# Editing a minibinder against a bacterial nucleotidyltransferase

Target, a bacterial nucleotidyltransferase family protein: MDSALDVTLALAATFERLDVPYLVGGSLASSLYGEPRSTQDVDFVAFLEPDHVAPLVASIEKDFYVDLDRVRRAVARKASFNALHLKTMFKADVFVPERTPSSLREMSRRRRVELAPDKAIWVASAEDVVLQKLVWYRKGNEVSDRQWRDVLSVLEVGGAKLDDEYLDESASELGVADLLERARRRTD

Starting design, an 89-residue minibinder: MRMTPREQLEELKRRLASRKGISEDVVIDEQAFVVARLLRAGDVDEDAVRDALYDLRDDNPYPFSPAVVEEAIAIGREILRRIDREERR

Here is the predicted structure of the unmutated complex.
């Protein structure tokens, strides 16, 4: 079984047992909607609250390096924390967003994706993967070929199934409408 | 491991340099995981890793204390001790 899938399934199962709303984003998500590629880590977005911290850490600390106090601080501050899967050395990055109209919309748009028989997880929508990647591409001074190719791949594979009105509106709100237009021209 | 030690350190440098306001907790964890990976591979020793992390710190536009580097190294060593214990049971 793929190291990325093992780590993803373990954390997803833990969030589901704790009734924590979550989704998988980043390069793993773009690989599911576009061309598959290897990744060094998995990115989660999770609506963790302080009372989730102890049971989360207790559930995973046998298999992951994770620090209770750091998780507690990240949840309290609506920030992020990391966990390292000991057997594979694969990193999980967990982002704890504030509940804003934007983060609630992203969570509500999550898609259930079957990774293996009877093993499904929640993943960011294809549109939100594109938007997240465009925001990261801009923050990285627009030089990451991997981020850009991920965007192009999702747009090409998704084609007419993508919600273009949502993409346009959200890209404008996020200040990346110009990047979305550039990406669309290259997928023609 | 597909990345060389140099590639891992360069990726770490980029991640830490591009994050205004990154918390010390994340800086510690990001470094510690790279320490654990590099020392486990065995191509570099701890002194070489320490030197590389201090060079990276010195070049970072968002400075963090030397104590953060040393804590990251200690955590990387602890990760390796846990891995070694599991492999020996």
């Amino acid at each position: 079984m793929d190291s990325a899938l093992d780590v993803t399934l373990a954390l997803a199962a833990t969030f589901e047992r704790l009734d924590v709303p979550y989704l998988v984003g980043g390069s793993l998500a773009s690989s599911l909607y576009g061309e598959p590629r290897s990744t060094q880590d998995v990115d989660f977005v999770a609506f963790l609250e302080p009372d989730h911290v102890a049971p989360l850490v207790a559930s995973i600390e046998k298999d992951f390096y994770v620090d209770l106090d750091r998780v507690r601080r990240a949840v309290a501050r609506k920030a992020s924390f990391n966990a390292l899967h000991l057997k594979t050395m694969f990193k999980a990055d967990v982002f704890v967003p504030e509940r804003t109209p934007s983060s609630l919309r992203e969570m509500s748009r999550r898609r259930r994706v079957e990774l293996a028989p009877d093993k499904a997880i929640w993943v960011a929508s294809a549109e939100d993967v594109v938007l997240q990647k465009l925001v990261w591409y801009r923050k990285g001074n627009e030089v990451s070929d991997r981020q850009w190719r991920d965007v192009l791949s999702v747009l090409e594979v998704g084609g007419a199934k993508l919600d273009d009105e949502y993409l346009d509106e959200s890209a404008s709100e996020l200040g990346v409408a110009d990047l979305l237009e550039r990406a669309r021209r290259r997928t023609d | 491991m597909r990345m060389t030690p140099r590639e891992q350190l360069e990726e770490l440098k980029r991640r830490l340099a591009s994050r205004k306001g990154i918390s010390e907790d994340v800086v510690i964890d990001e470094q510690a995981f790279v320490v654990a990976r590099l020392l486990r591979a065995g191509d570099v020793d701890e002194d070489a890793v320490r030197d590389a992390l201090y060079d990276l710190r010195d070049d970072n536009p968002y400075p963090f204390s030397p104590a953060v580097v040393e804590e990251a190294i200690a955590i990387g060593r602890e990760i390796l001790r846990r891995i070694d214990r599991e492999e020996r049971r």

The starting design lay against target strands bearing N82, L84, M89, K91 and D93, with the target's loop residue Y65 and helical arginines R70 and R73 nearby. Binder helix 2 offered the acids D25, D29 and E30 to the polar side of this site. Its F33, together with I75, I79 and I83 of helix 4, covered a hydrophobic patch around the target's Y65, L84 and M89.

All structures and binding outcomes here were computed, and none was measured. Each round edited the parent sequence, meaning the best design so far, and was compared with it.

## The acidic face of helix 2

Round 1 made S18T+D29E. Binder S18, in helix 1, had no lasting contact with the target, while D29 formed a salt bridge with the target's R70. The variant was predicted to bind better and became the parent sequence. T18 rested against target G140, and E29 lay along R70 and N82, hydrogen bonding to the N82 backbone. Glutamate's extra methylene may have helped it span the two, though either edit could have supplied the gain.

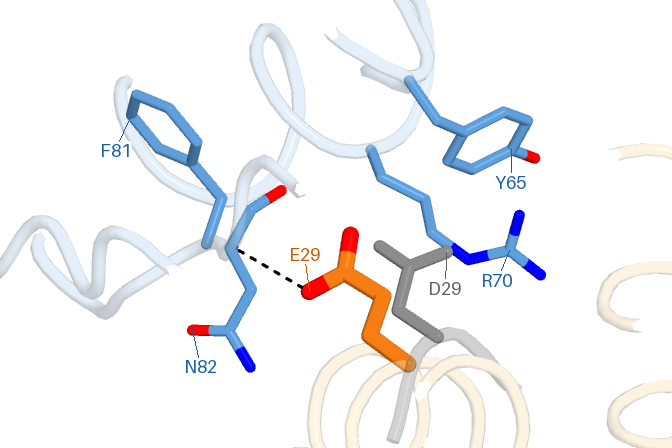
D29E near target Y65, R70, F81 and N82, with the old side chain gray, the new one orange and the target's residues blue. Each close-up shows one of several predicted models, with close polar atoms joined by dashes; some don't hold up in repeat predictions, and the text doesn't count them.

Round 2 tried R14D+E30K. Binder R14, in helix 1, made no regular contact. E30 hydrogen bonded to target N82 and paired with K91, close to the like-charged D93. This design came out far behind in the prediction and was dropped. D14 stayed clear of the target, while K30 set a positive charge beside K91. Turning an attraction into a repulsion was the likelier cause.

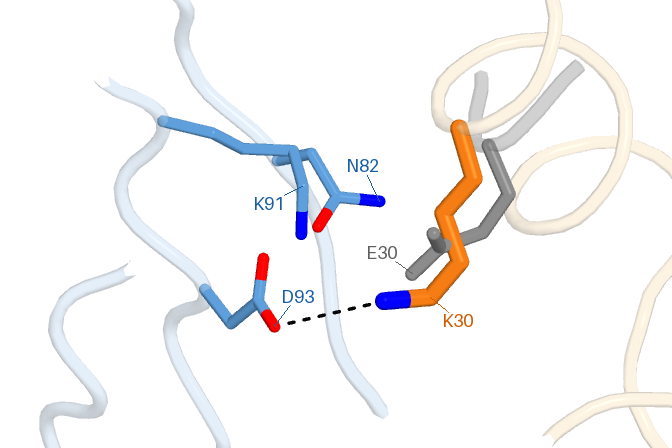
E30K with target N82, K91 and D93.

Round 3 combined E30K+E78D, changing the same partner of target K91 and a helix 4 glutamate that had no consistent contact. Predicted binding was again far worse, and the parent sequence stayed. K30 only grazed target N82 and K91, D78 brushed Y65, and binder R15 lost salt bridges to target D41 and D93. Two large losses sharing E30K pointed toward position 30.

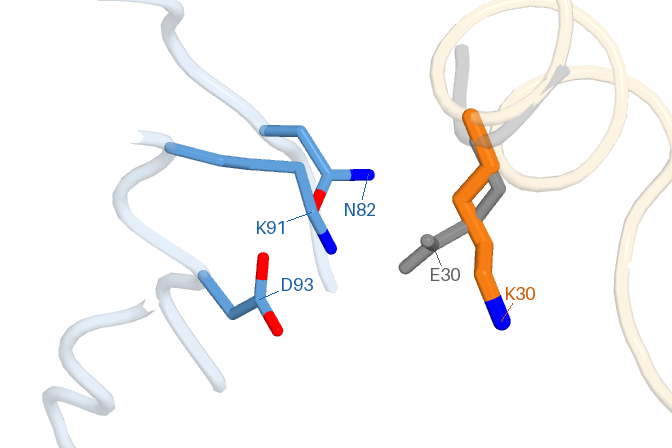
E30K beside target N82, K91 and D93.

## Helix 1 and the loop after it

Round 4 introduced A17Q+K20R+I75V. Binder A17 had brushed target N141, the loop residue K20 had no settled partner, and I75 leaned on target Y65. The variant outperformed the parent sequence in silico, and all three edits were carried forward.

Q17 hydrogen bonded to the backbone of target K139, and V75 kept the Y65 contact. R20 lay against target F95 and Q132, hydrogen bonding to Q132 and, through its own backbone, to S80. The unedited binder R19 also gained hydrogen bonds to target S80, N82 and the F81 backbone. Arginine's flat, donor-rich tip suits a surface that is partly aromatic and partly polar, so R20 may have helped seat the loop, but no edit was tested alone.

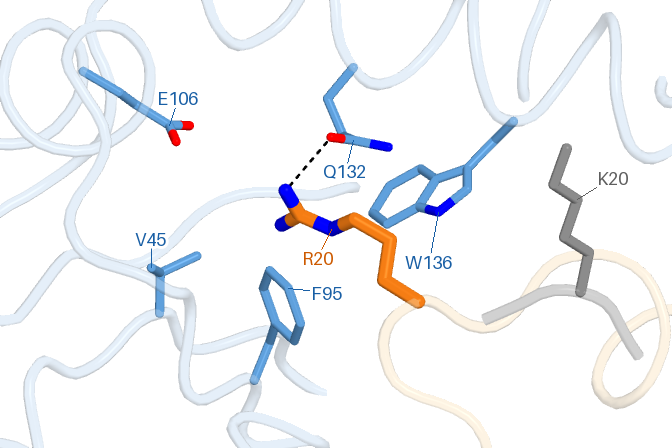
K20R with target V45, F95, E106, Q132 and W136, the old binder laid onto the new pose.

Round 5 tested R14D+Q17R. Binder R14 now skimmed target Q147, and Q17 held its hydrogen bond to the K139 backbone. The prediction came out about level, so the parent sequence was retained. D14 made no regular contact, and R17 lay against target K139 and G140 without that bond. Both positions seemed tolerant, which strengthened the case against E30K in round 2.

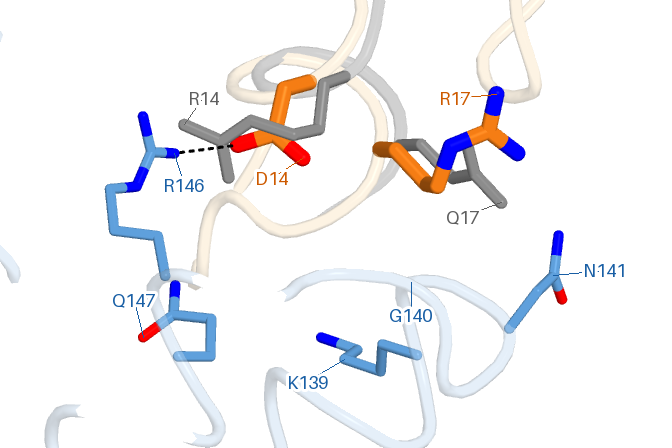
Q17R and R14D near target K139, G140, N141, R146 and Q147.

Round 6 made R14D+R19K+E30K. Binder R14 was marginal to the site, and E30 paired with target K91. R19 hydrogen bonded to target S80, F81 and N82 and formed a salt bridge with D93, despite lying near K91. The design underperformed by a wide margin in silico and was discarded. Neither D14 nor K19 held the target, and binder R20 lost its contacts with S80 and F95. K30 reached target N82 and D93 but still faced K91. Its new salt bridge apparently could not offset that repulsion and the loosened loop.

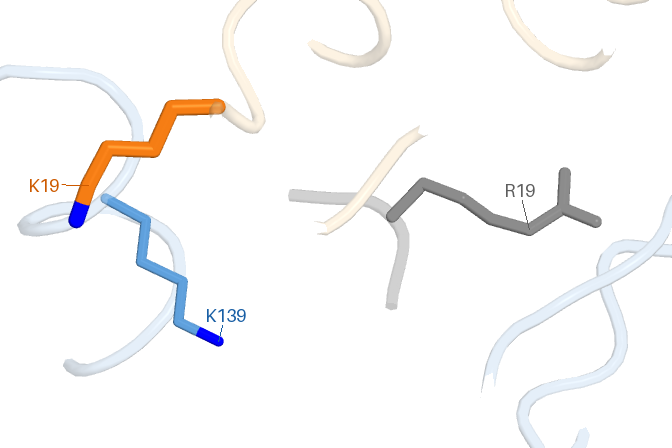
R19K with target K139, the old binder laid onto the new pose.

Round 7 tried R19K+R20P+I83V. Binder R19 tied the loop to the target strands, R20 touched S80, F95 and Q132, and I83 in helix 4 rested on target M89. The variant was predicted to bind worse and was not kept. K19 retained target N82 and D93 but not S80 or F81. P20 retained S80 and F95 but not Q132, and V83 scarcely reached target L86 and M89. Lysine offers fewer hydrogen bond donors than arginine, proline offers none, and valine is shorter than isoleucine, so each could have contributed.

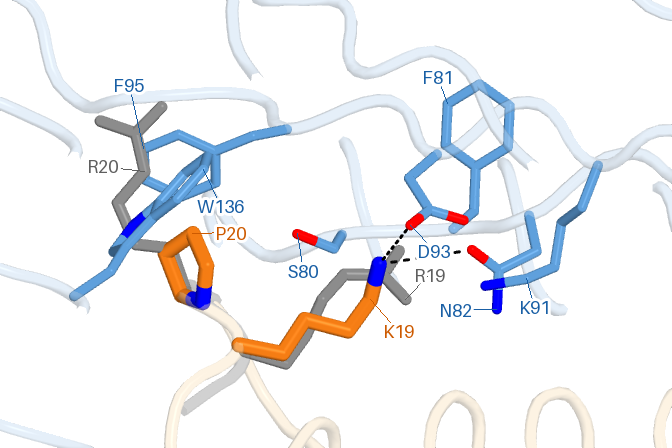
R19K and R20P with target S80, F81, N82, K91, D93, F95 and W136.

## Helix 4 and the rim of the site

Round 8 brought in E11N+I28V+E86V. Binder E11 had no regular partner, I28 grazed target R70, and E86 lightly touched target K62 and K87. Predicted binding was essentially unchanged, and the parent sequence stood. N11 remained out of contact, V28 settled against R70, and binder V86 met target L86 and K87. Added contact at the rim thus brought no evident net benefit.

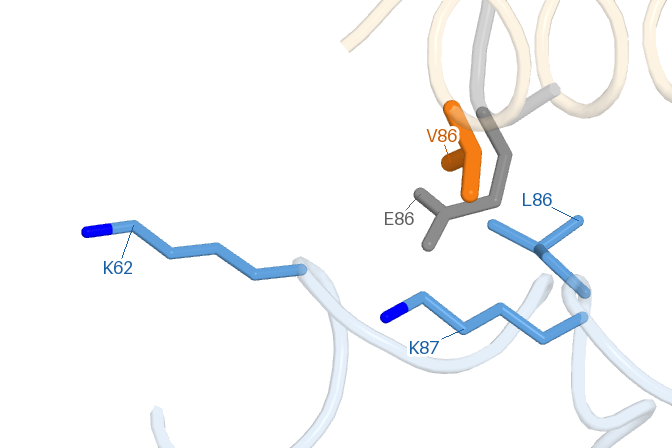
Binder edit E86V with target K62, L86 and K87.

Round 9 made E71F+E78P in helix 4. Binder E71 formed a salt bridge with target R70, and E78 brushed Y65. In the prediction this variant fell far behind, and it was set aside. Neither new residue held the target, and binder V75 lost its contact with Y65. Phenylalanine removed a charge partner for R70, while proline, lacking a backbone NH, may have distorted the helix. The two effects could not be separated.

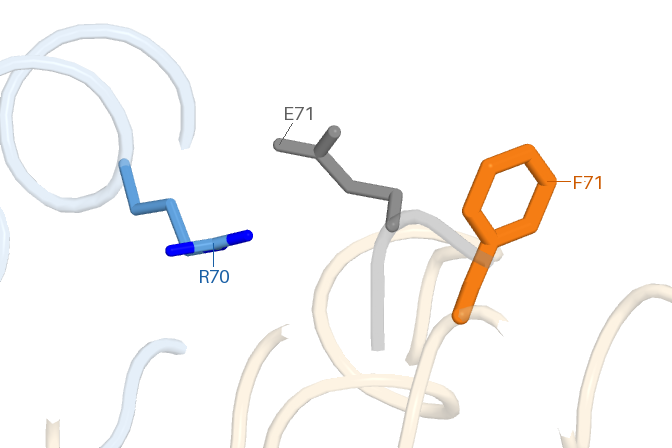
E71F beside target R70.

Round 10 tested D25G+R40Y in helix 2. Binder D25 paired with both R70 and R73 of the target, while binder R40 just reached M89. The design underperformed in silico and was dropped. Y40 lay against M89, but G25 hardly met R70 and formed neither salt bridge. Losing the acid, perhaps along with some helix stability, probably outweighed anything the tyrosine added.

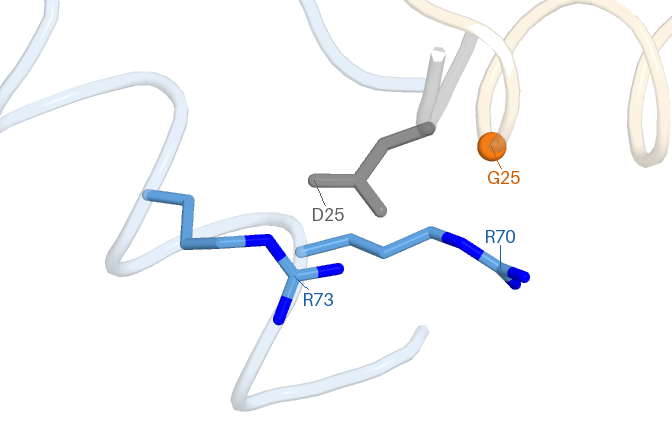
D25G with target R70 and R73.

Round 11 combined R14D+I83V+E86V. Binder R14 and E86 made only glancing contacts, and I83 sat on target M89. The variant came out behind in the prediction, leaving the parent sequence in place. D14 had no partner, V83 touched target L86 instead of M89, and V86 met target L86 and K87. Binder R19 also lost its bonds to S80 and F81. Since R14D and E86V had each appeared in a neutral round, suspicion fell on I83V, which had also reduced the M89 contact in round 7.

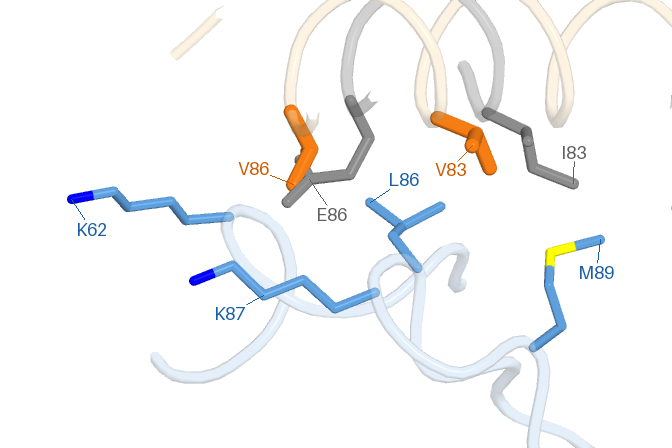
Binder edits E86V and I83V with target K62, L86, K87 and M89.

## The target strands around N82 and K91

Round 12 made S23E+E30D+E78D. The binder's loop residue S23 grazed target S80, E30 paired with K91, and E78 brushed Y65. The design was predicted to bind far worse and was not carried forward. E23 paired with target R77 and touched A79, D78 hydrogen bonded to Y65, and D30 kept the K91 salt bridge while bonding to N82. These new contacts did not explain the loss. Binder Q17, T18 and R19 did lose contacts with target K139 or S80, so the shorter acid may have shifted the pose, though the other edits could also have done so.

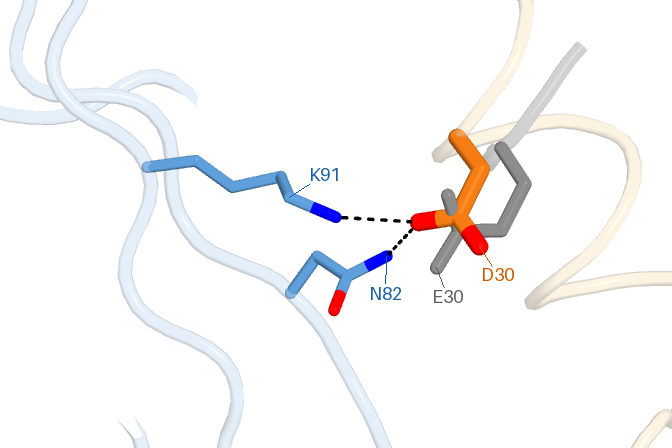
E30D with target N82 and K91.

Round 13 tried R19H+E29H. Binder R19 linked target S80, F81, N82 and D93, while E29 paired with R70 and hydrogen bonded to N82. The variant trailed the parent sequence in silico and was discarded. H19 only skimmed S80 and N82, and binder G21 lost a backbone bond to S80. H29 touched R70 and N82 and hydrogen bonded to R70, but without a salt bridge. Histidine, shorter than arginine and mostly uncharged, was probably a weak substitute at either position.

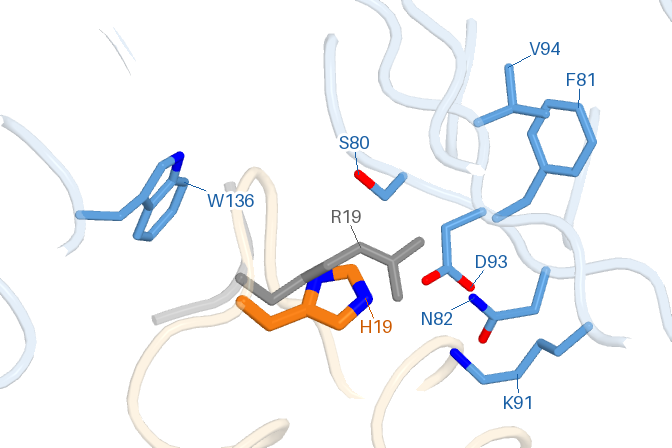
R19H with target S80, F81, N82, K91, D93, V94 and W136.

Round 14 tested E30Q+R88G. Binder E30 paired with target K91, and R88, in helix 4, had no lasting contact. Predicted binding was far worse, and both edits were dropped. G88 stayed off the target, Q30 made only faint contact with N82 and K91, and binder R19 lost its bond to S80. Glutamine has glutamate's length without its charge, so alongside round 12 this suggested that position 30 needed both.

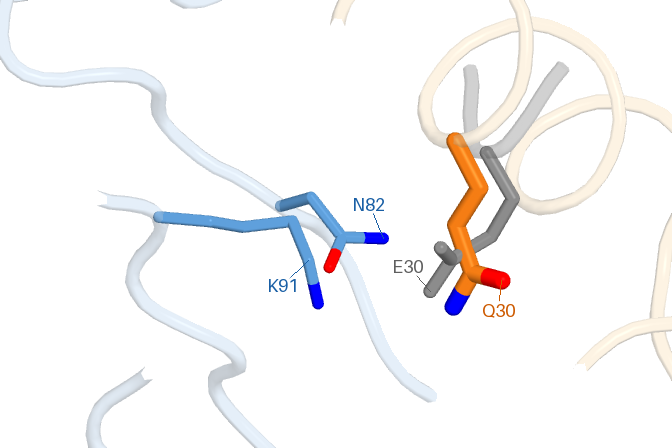
E30Q with target N82 and K91.

Round 15 made V26G+F33L in helix 2. Binder V26 lightly touched target S80, F81 and N82, while F33 lay among Y65, N82, L84 and K91. The design came out behind in the prediction and was not kept. G26 made no regular contact, L33 reached only L84 and K91, and binder E29 lost its R70 salt bridge and N82 hydrogen bond. Leucine probably covered the patch less fully than the ring, and glycine may have loosened the helix.

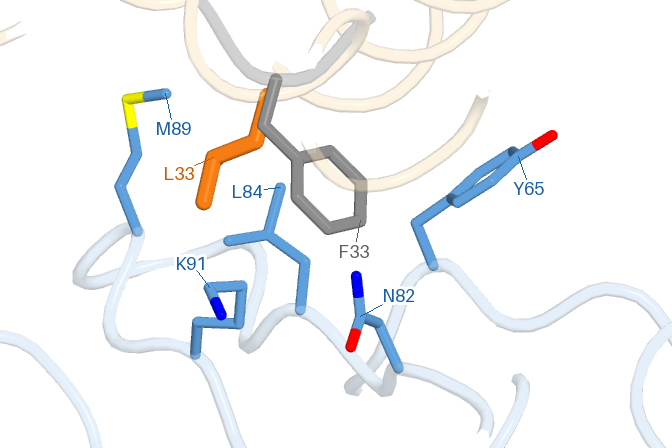
F33L with target Y65, N82, L84, M89 and K91.

## The whole interface

The best design overall was the one from round 4, carrying A17Q+S18T+K20R+D29E+I75V. It was predicted to bind far better than the starting design, with a confidently modelled interface.

Final design: MRMTPREQLEELKRRLQTRRGISEDVVIEEQAFVVARLLRAGDVDEDAVRDALYDLRDDNPYPFSPAVVEEAIAVGREILRRIDREERR

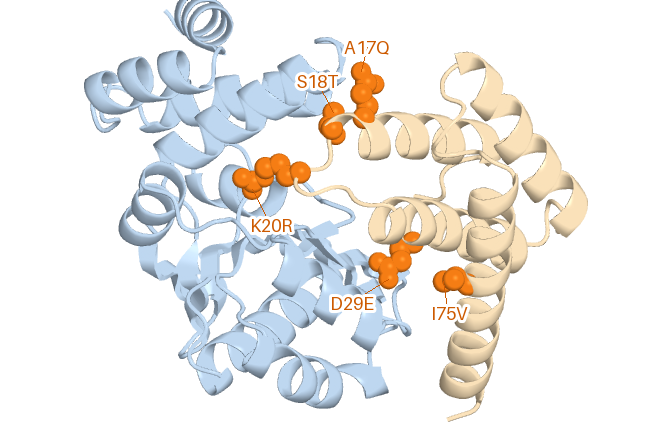
The whole final complex, with the target pale blue, the binder pale orange and the side chains that differ from the start as orange spheres.

The predictions favored an acidic binder face toward the target's positive charges. The strongest pattern was glutamate at binder position 30, opposite target K91: every design with lysine, glutamine or aspartate there fell far behind, although each carried other edits. Binder D25, E29 and E71 supplied acids for target R70, with D25 also reaching R73.

In the binder loop, the predictions favored arginine at 19, for target S80, F81, N82 and D93, and arginine at 20, for F95 and Q132. The target's patch of Y65, L84 and M89 was best served by an aromatic ring at binder 33 and aliphatic side chains at 75, 79 and 83, with valine sufficient at 75 but isoleucine apparently preferred at 83. Binder positions 11, 14, 17, 28 and 86 seemed more forgiving.

The modelled outcomes argued against removing those acids, shortening the loop arginines or the hydrophobic side chains at 33 and 83, and putting glycine or proline within the contacting helices. Extra contacts at the rim did not make up for such changes in the predictions.